Target, a knottin scorpion toxin-like domain-containing protein from Panicoideae: MQIVICHLLATKYILRNLSSSMDARYVALCFFLVLLLHGNPTLAETCRQFVKVHPFCFKAYCNANCFIQGKYTDGSYVKGYRCEGNIFQSVCVCLLCKH

Starting minibinder, 94 residues: LPGIEIIEESDYSVVGRVTIDGRTYTLTIYPSESDDEPNIIVYSALARDEDGNLVYQRYISHSVSKNASAEELREMRLEALEAFYILFKKHLSQ

Backbone model:
């Protein structure tokens, strides 16, 4: 993989020491390319939708249920919640995300 | 399960048949391949029309205990199927 190869090259140059400006240029380019390939200063998020059947779903209960599910499964936080369906056949939909 | 006829079951999947506005659909729930969180199960949920065309799909996550029995897992699949049916009906009304 390109990222693994770039990481190995950077490690090799560090171990050999920095005796050449040409070598330092390659190391700098490798780190710059890795930063570009990993992209952004933004935080990565992994999100899942939890869906639970909940007759008479209302927002406060759905929010509380979503919070409990996130906390006690994998530590996810509630990015969104909503009730869907009709009053007798409804679900609580949780968008649970983790950094 | 109101409104859902169970037509197939296995140890880890379930298929239901529903009729919505005079049309028949087949809803399938089976486990998804996902990164291993031990307290989360992820289901793939698929809706197919009478011709076999995929018309709606979702991934549905649910909390699961580490020691869930086979009957508890079956109940979870049936709940996922009911949840998906509700979502699918909403989808069709839009």
């Amino acid at each position: 993989m390109q990222i693994v190869i770039c990481h190995l090259l950077a490690t090799k140059y560090i171990l050999r020491n920095l005796s050449s400006s040409m070598d330092a240029r390659y190391v700098a380019l490798c780190f710059f390319l890795v930063l570009l390939l990993h992209g952004n200063p933004t935080l990565a998020e992994t999100c899942r939708q939890f869906v639970k059947v909940h007759p008479f779903c209302f927002k406060a209960y759905c929010n509380a249920n979503c919070f409990i599910q996130g906390k006690y499964t994998d530590g996810s936080y509630v990015k969104g919640y909503r009730c869907e369906g009709n009053i007798f056949q409804s679900v609580c939909v949780c968008l649970l995300c983790k950094h | 399960l109101p409104g859902i006829e169970i037509i197939e079951e296995s140890d880890y999947s379930v298929v239901g048949r529903v009729t919505i506005d005079g049309r028949t659909y087949t809803l399938t729930i089976y486990p998804s391949e996902s990164d291993d969180e031990p307290n989360i199960i992820v289901y793939s949920a698929l809706a197919r029309d009478e011709d076999g065309n995929l018309v709606y799909q979702r991934y549905i996550s649910h909390s699961v205990s580490k020691n869930a029995s086979a009957e508890e897992l079956r109940e979870m699949r049936l709940e996922a199927l009911e949840a998906f049916y509700i979502l699918f009906k909403k989808h069709l009304s839009q």

The site centred on the target's strand from R48 to V53. Binder strand 5 paired with it, helix 1 covered target V51, V53 and V91, and the residues leading into strand 4 met target T73 and D74. Every structure and binding effect described here was computed, not measured.

Each step started from the working design, the best so far, and changes were kept only where stated. Residues are the binder's unless marked as the target's.

## Step 1: positions 39 and 90

With N39->V and K90->Q, the predicted interaction suffered. Loop residue N39 had rested on target T73, while K90 had grazed target E84. The variant had no reliable pose, leaving the cause open.

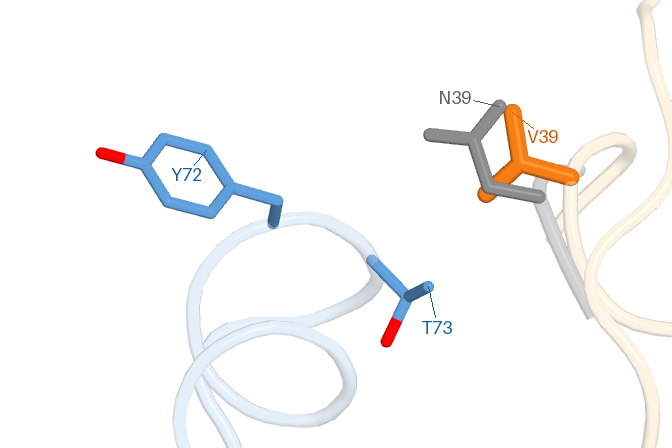
N39->V near target Y72 and T73, with the old side chain gray, the new orange and target residues blue. Throughout, dashed lines are the polar contacts of just the one model drawn; some don't hold up in repeat predictions, and the text doesn't count them.

## Step 2: positions 2, 83 and 89

Logged P2->Q, A83->W and K89->T. Predicted affinity worsened sharply, with no dependable placement. Helix residue A83 had sat against target V51, and K89 had hydrogen-bonded to target Q89, which P2 only brushed. Tryptophan may have been too large for alanine's space.

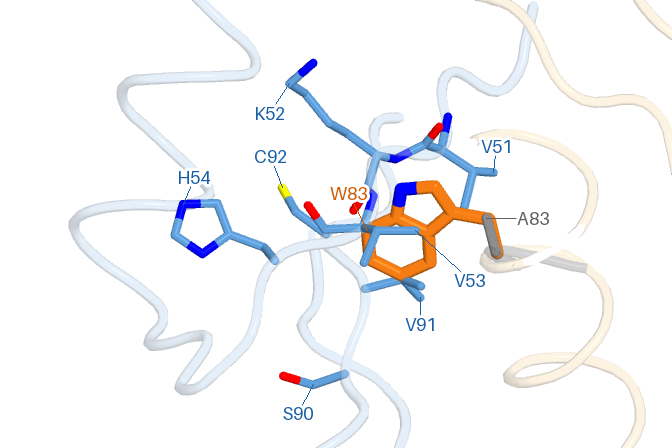
A83->W overlaid on the earlier pose, near target V51, V53 and V91.

## Step 3: positions 37 and 39

The E37->W, N39->H variant was predicted to bind far less tightly than the working design. It removed an acid from beside target D74, but its pose was unresolved. Two rings may have crowded the loop near target T73.

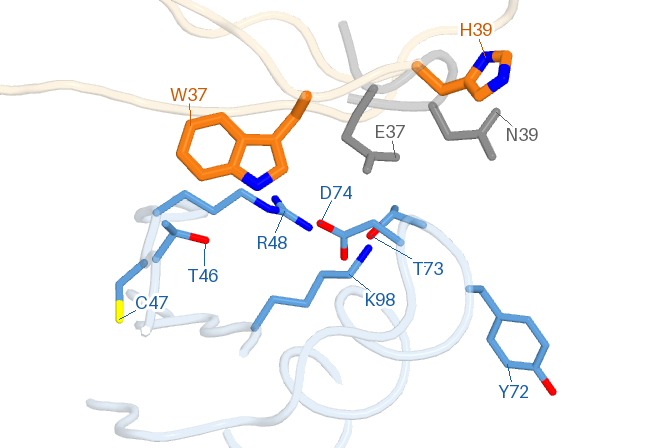
E37->W and N39->H near target R48, T73 and D74.

## Step 4: positions 39 and 63

With N39->D and S63->K, the modelled interaction weakened and the binder's position became uncertain. Both original residues had touched target T73, S63 only lightly. A charge at 63 may have suited the nearby ring of target F50 poorly.

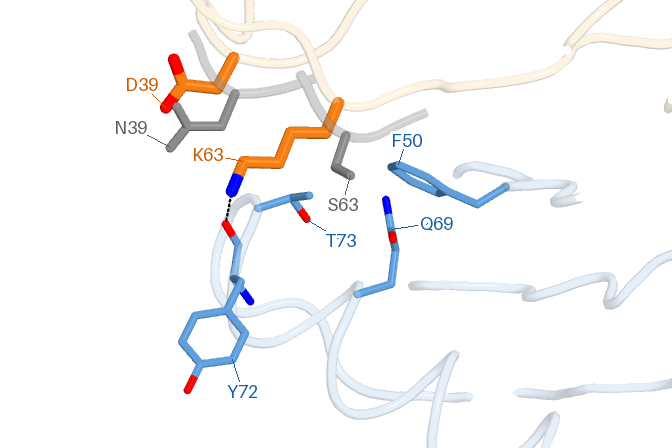
S63->K and N39->D near target F50, Q69 and T73.

## Step 5: positions 39 and 86

Logged N39->D and I86->E. Computed affinity fell steeply, and no convincing complex emerged. Helix residue I86 had covered target Q89, S90 and V91, where burying a carboxylate would probably be costly, though N39->D could also have contributed.

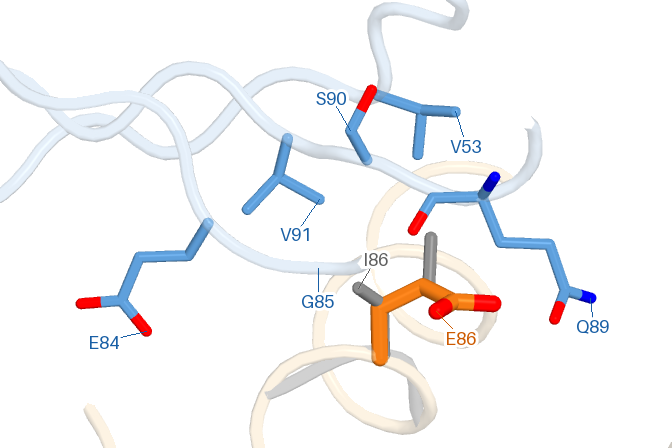
I86->E overlaid on the earlier pose, near target E84, Q89 and V91.

## Step 6: positions 61 and 62

The S61->P, H62->V variant was expected to bind much more weakly and could not be placed reliably. The backbone of S61 had paired with target Q49 and V51, whereas H62 made only glancing contact. Proline lacks an amide hydrogen and probably disrupted the pairing.

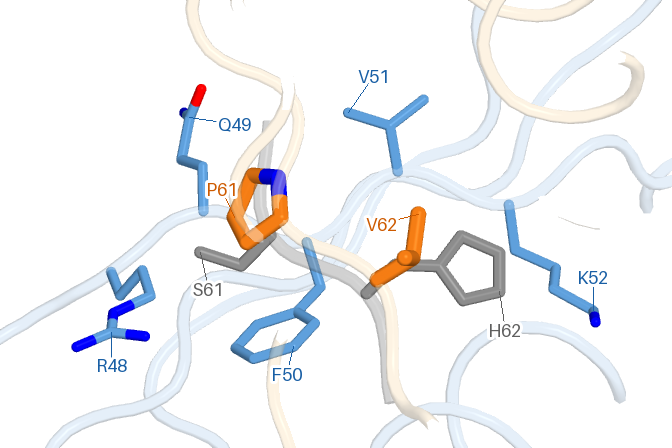
S61->P and H62->V beside target Q49, F50 and V51.

## Step 7: positions 39, 59 and 82

Under N39->D, Y59->V and E82->H, the predicted interaction suffered badly. N39 had met target T73, Y59 had skimmed target Q49, and E82 had leaned on target V53. Without a trustworthy pose, the contacts did not explain the loss.

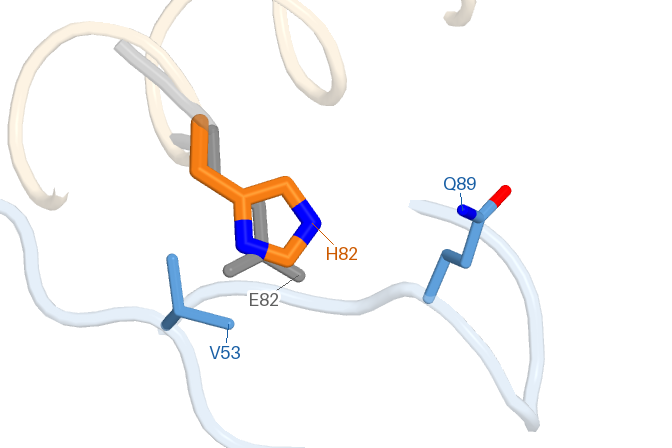
E82->H near target V53 and Q89.

## Step 8: positions 37, 61 and 63

Logged E37->R, S61->A and S63->V. Predicted affinity improved, and all three were carried forward.

Where S63 had hardly reached the target, V63 settled against target F50, Q69 and T73. Valine favors strands and offers a nonpolar surface to an aromatic ring, making it a plausible contributor. A61 kept the contact with target F50 and the backbone bond to target Q49, but lost the one to target V51. R37 traded a like-charge approach to target D74 for one to target R48.

Elsewhere, V42 reached target R48 and I86 reached target V53, while I40 left target D74 and E79 left target V53. No single change could be credited.

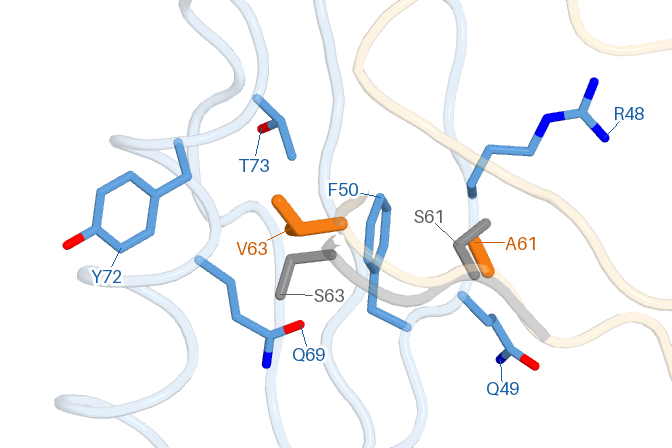
S61->A and S63->V near target F50, Q69 and T73.

## Step 9: positions 61 and 82

The A61->E, E82->I variant was predicted to bind far less tightly, with no settled pose. Glutamate put a long, charged side chain where a methyl group had met target F50, probably a poor fit. The contact between E82 and target V53 may also have mattered.

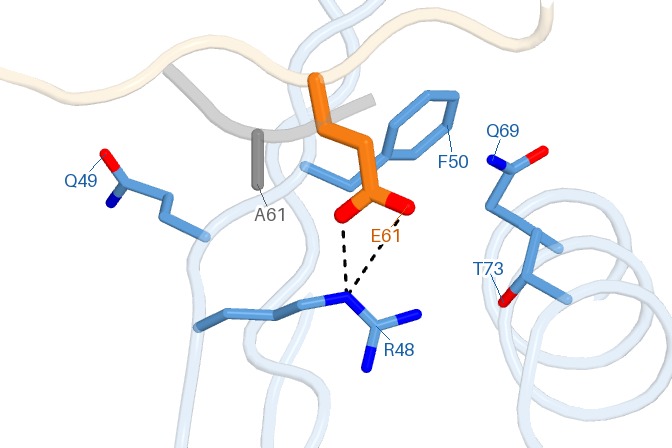
A61->E near target R48, Q49 and F50.

## Step 10: positions 58 and 60

With R58->L and I60->K, the computed interaction deteriorated greatly and its geometry was unclear. On strand 5, R58 had hydrogen-bonded to target Q49 and I60 had lain against target V51. Leucine could not supply that side-chain bond, and lysine brought charge to a nonpolar contact.

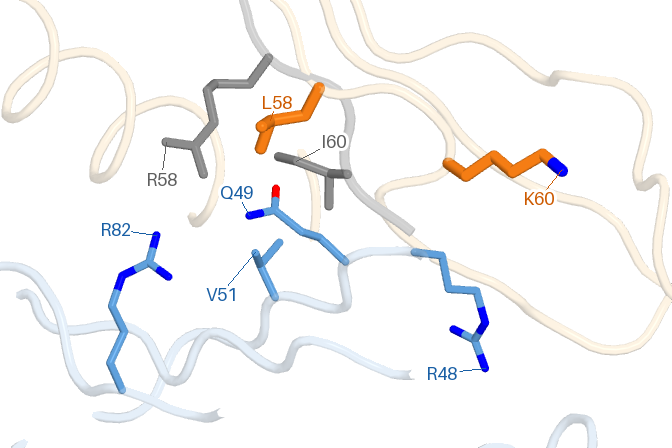
R58->L and I60->K near target Q49, V51 and R82.

## Step 11: positions 34, 58 and 89

Logged S34->D, R58->L and K89->Y. Expected affinity dropped sharply, with no credible pose. S34 had only brushed target R48. Replacing the hydrogen-bond partners of target Q49 and Q89 may have outweighed any relief from removing a positive charge beside target R82.

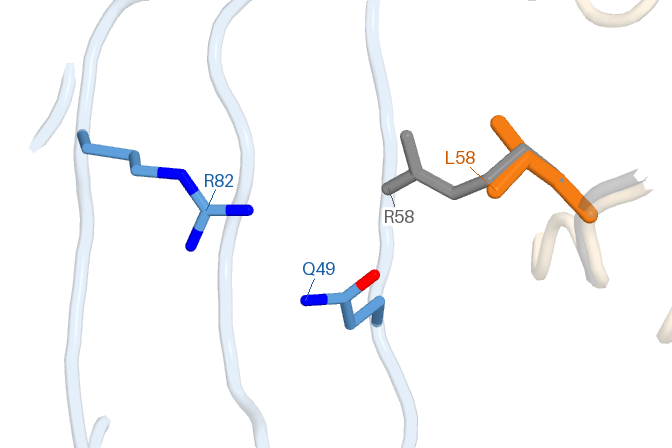
R58->L overlaid on the earlier pose, near target Q49 and R82.

## Step 12: positions 35, 39 and 83

The D35->E, N39->K, A83->L variant was modelled as binding far more weakly, in a doubtful orientation. D35 had formed a salt bridge with target R48, and N39 a hydrogen bond to the backbone of target Y72. Leucine at 83, like tryptophan earlier, may have crowded target V51, though neither was tested alone.

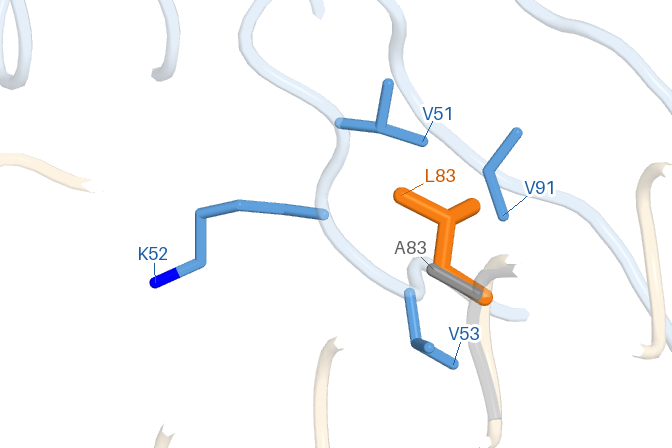
A83->L overlaid on the earlier pose, near target V51 and V91.

## Step 13: positions 79 and 86

With E79->A and I86->E, the predicted interaction suffered heavily and no firm pose remained. E79 had contacted target K52, and I86 a patch including target V53 and V91. This again suggested that 86 needed a hydrophobic residue, although shortening E79 offered another explanation.

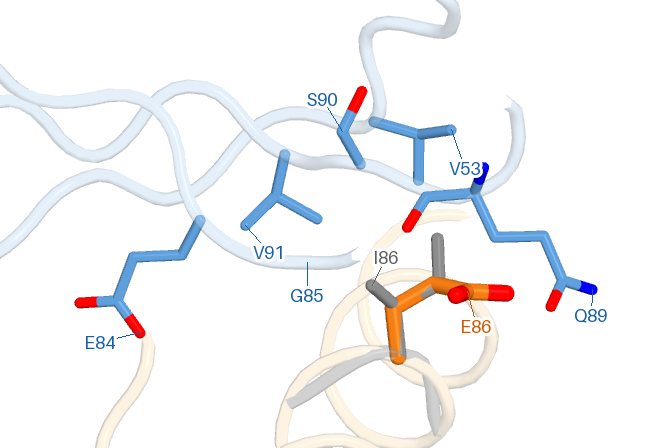
I86->E overlaid on the earlier pose, near target V53, S90 and V91.

## Step 14: positions 3 and 30

Logged G3->E and Y30->E. Predicted affinity improved, and both joined the working design. Neither position had touched the target consistently. Loop residue E3 now hydrogen-bonded to target Q89, whose amide is a good partner for a carboxylate. E30, on strand 3, still made no steady contact, so any contribution from it went unexplained.

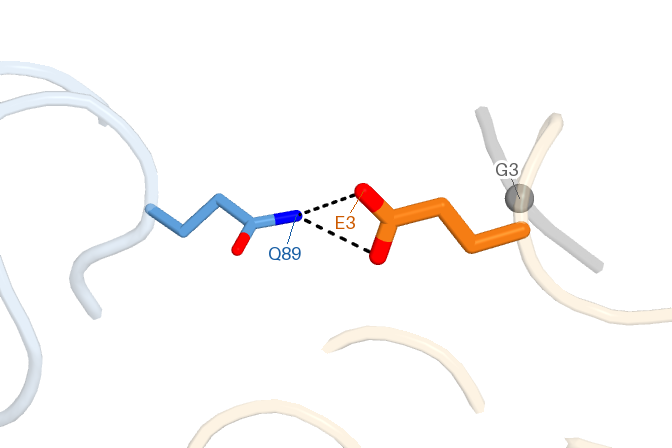
G3->E beside target Q89.

## Step 15: positions 56 and 62

The Y56->F, H62->Q variant was predicted to bind more tightly and became the working design. Position 56 made no lasting contact before or after. H62 had hydrogen-bonded to the backbone of target V51, while Q62 merely grazed target F50 and V51.

The benefit may have been indirect: A61 regained the backbone bond to target V51, and E79 again touched target V53 and bonded to its backbone. In exchange, R58 lost its bond to target Q49, V63 its contact with target Y72, and I86 its contact with target V53.

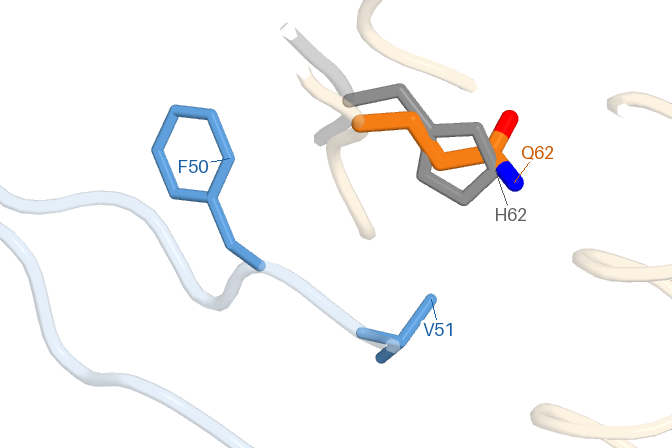
H62->Q beside target F50 and V51.

## Step 16: positions 37, 61 and 79

With R37->D, A61->E and E79->A, the modelled interaction weakened greatly, leaving no reliable arrangement. R37 had hydrogen-bonded to target S76 and the backbone of target T73, and E79 had formed a salt bridge with target K52. Losing either side chain, or again placing glutamate against target F50, could have been responsible.

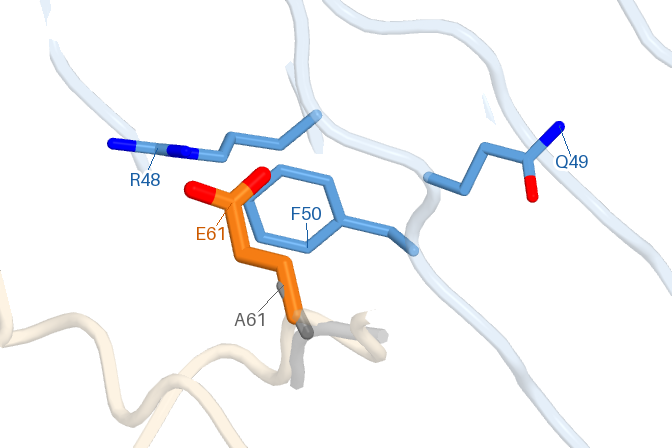
A61->E overlaid on the earlier pose, near target R48, Q49 and F50.

## Step 17: positions 37 and 62

Logged R37->L and Q62->D. Computed affinity worsened greatly, even though D62 gained a salt bridge with target K52 and L87 reached target V51. L37 lost the arginine's hydrogen bonds and only skimmed target R48 and D74. The bonds from A61 and E79 to the backbone of target V51 and V53 also disappeared, as did the contact of V63 with target F50. The new charge pair apparently could not repay these losses.

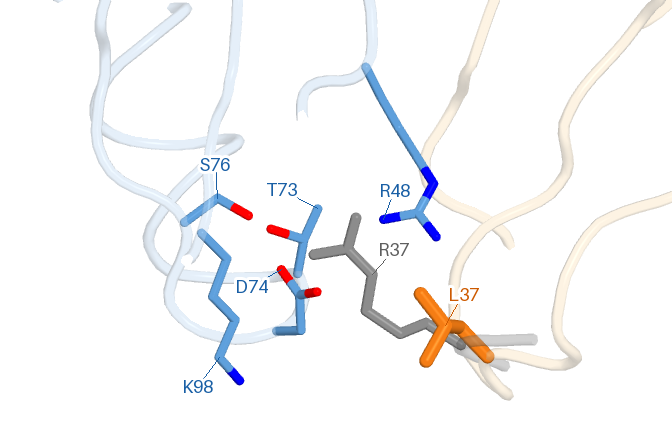
R37->L near target R48, T73, D74 and S76.

## Step 18: positions 35 and 79

The D35->L, E79->F variant was expected to bind far less tightly, and its placement was uncertain. Both changes replaced acids with nonpolar groups, so losing the salt bridges to target R48 and K52 was a likely cause.

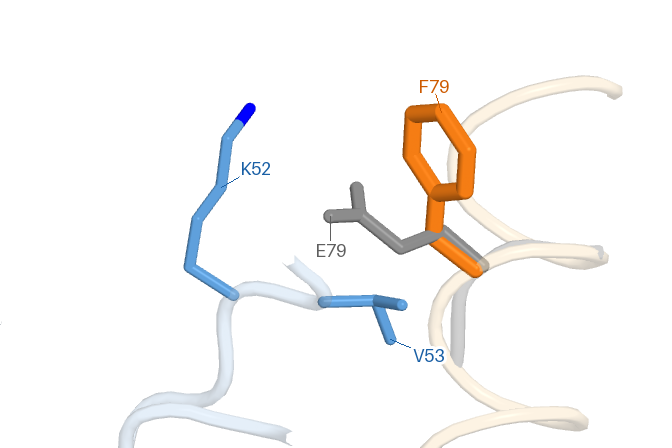
E79->F overlaid on the earlier pose, near target K52 and V53.

## Step 19: positions 62 and 79

With Q62->W and E79->Y, the predicted interaction suffered severely, without a well-defined complex. Like alanine and phenylalanine, tyrosine offered target K52 no negative charge. Tryptophan may also have crowded target F50 and V51.

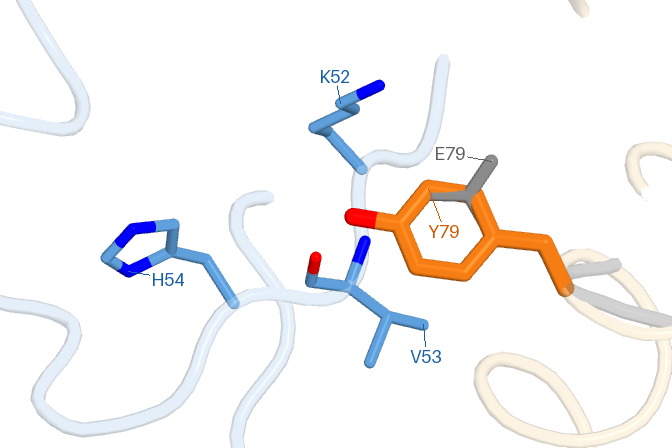
E79->Y overlaid on the earlier pose, near target K52, V53 and H54.

## The resulting design

The best design came from step 15 and was predicted to bind far better than the start. It carried G3->E, Y30->E, E37->R, Y56->F, S61->A, H62->Q and S63->V.

Final sequence: LPEIEIIEESDYSVVGRVTIDGRTYTLTIEPSESDDRPNIIVYSALARDEDGNLVFQRYIAQVVSKNASAEELREMRLEALEAFYILFKKHLSQ

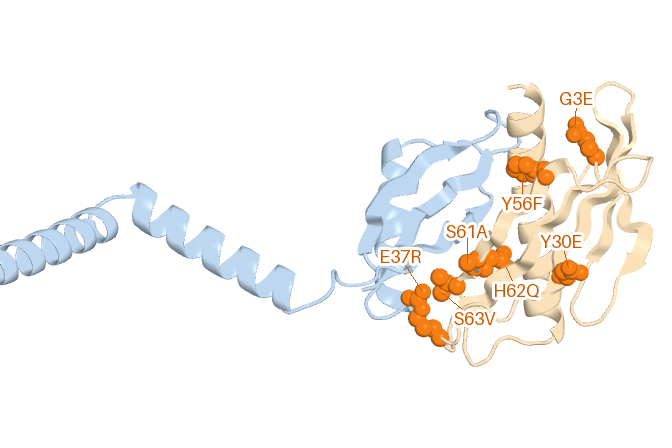
The final complex, with the target pale blue, the binder pale orange and changed side chains as orange spheres.

## What this target wants

The predictions favored a strand paired with target Q49 and V51, with a small residue at 61 and valine at 63 against target F50. Nonpolar residues surrounded it: I40 on target F50, I60 and a small A83 on target V51, and I86 on target V91.

At the edges, they favored acids at 35 and 79 for target R48 and K52, K90 opposite target E84, and hydrogen bonds from R37, N39 and K89 to target S76, Y72 and Q89 respectively.

They disfavored proline or glutamate at 61, charge at 60, 63 or 86, bulk at 83, and replacement of N39 or E79. Because every step combined changes, each of these preferences remained an inference.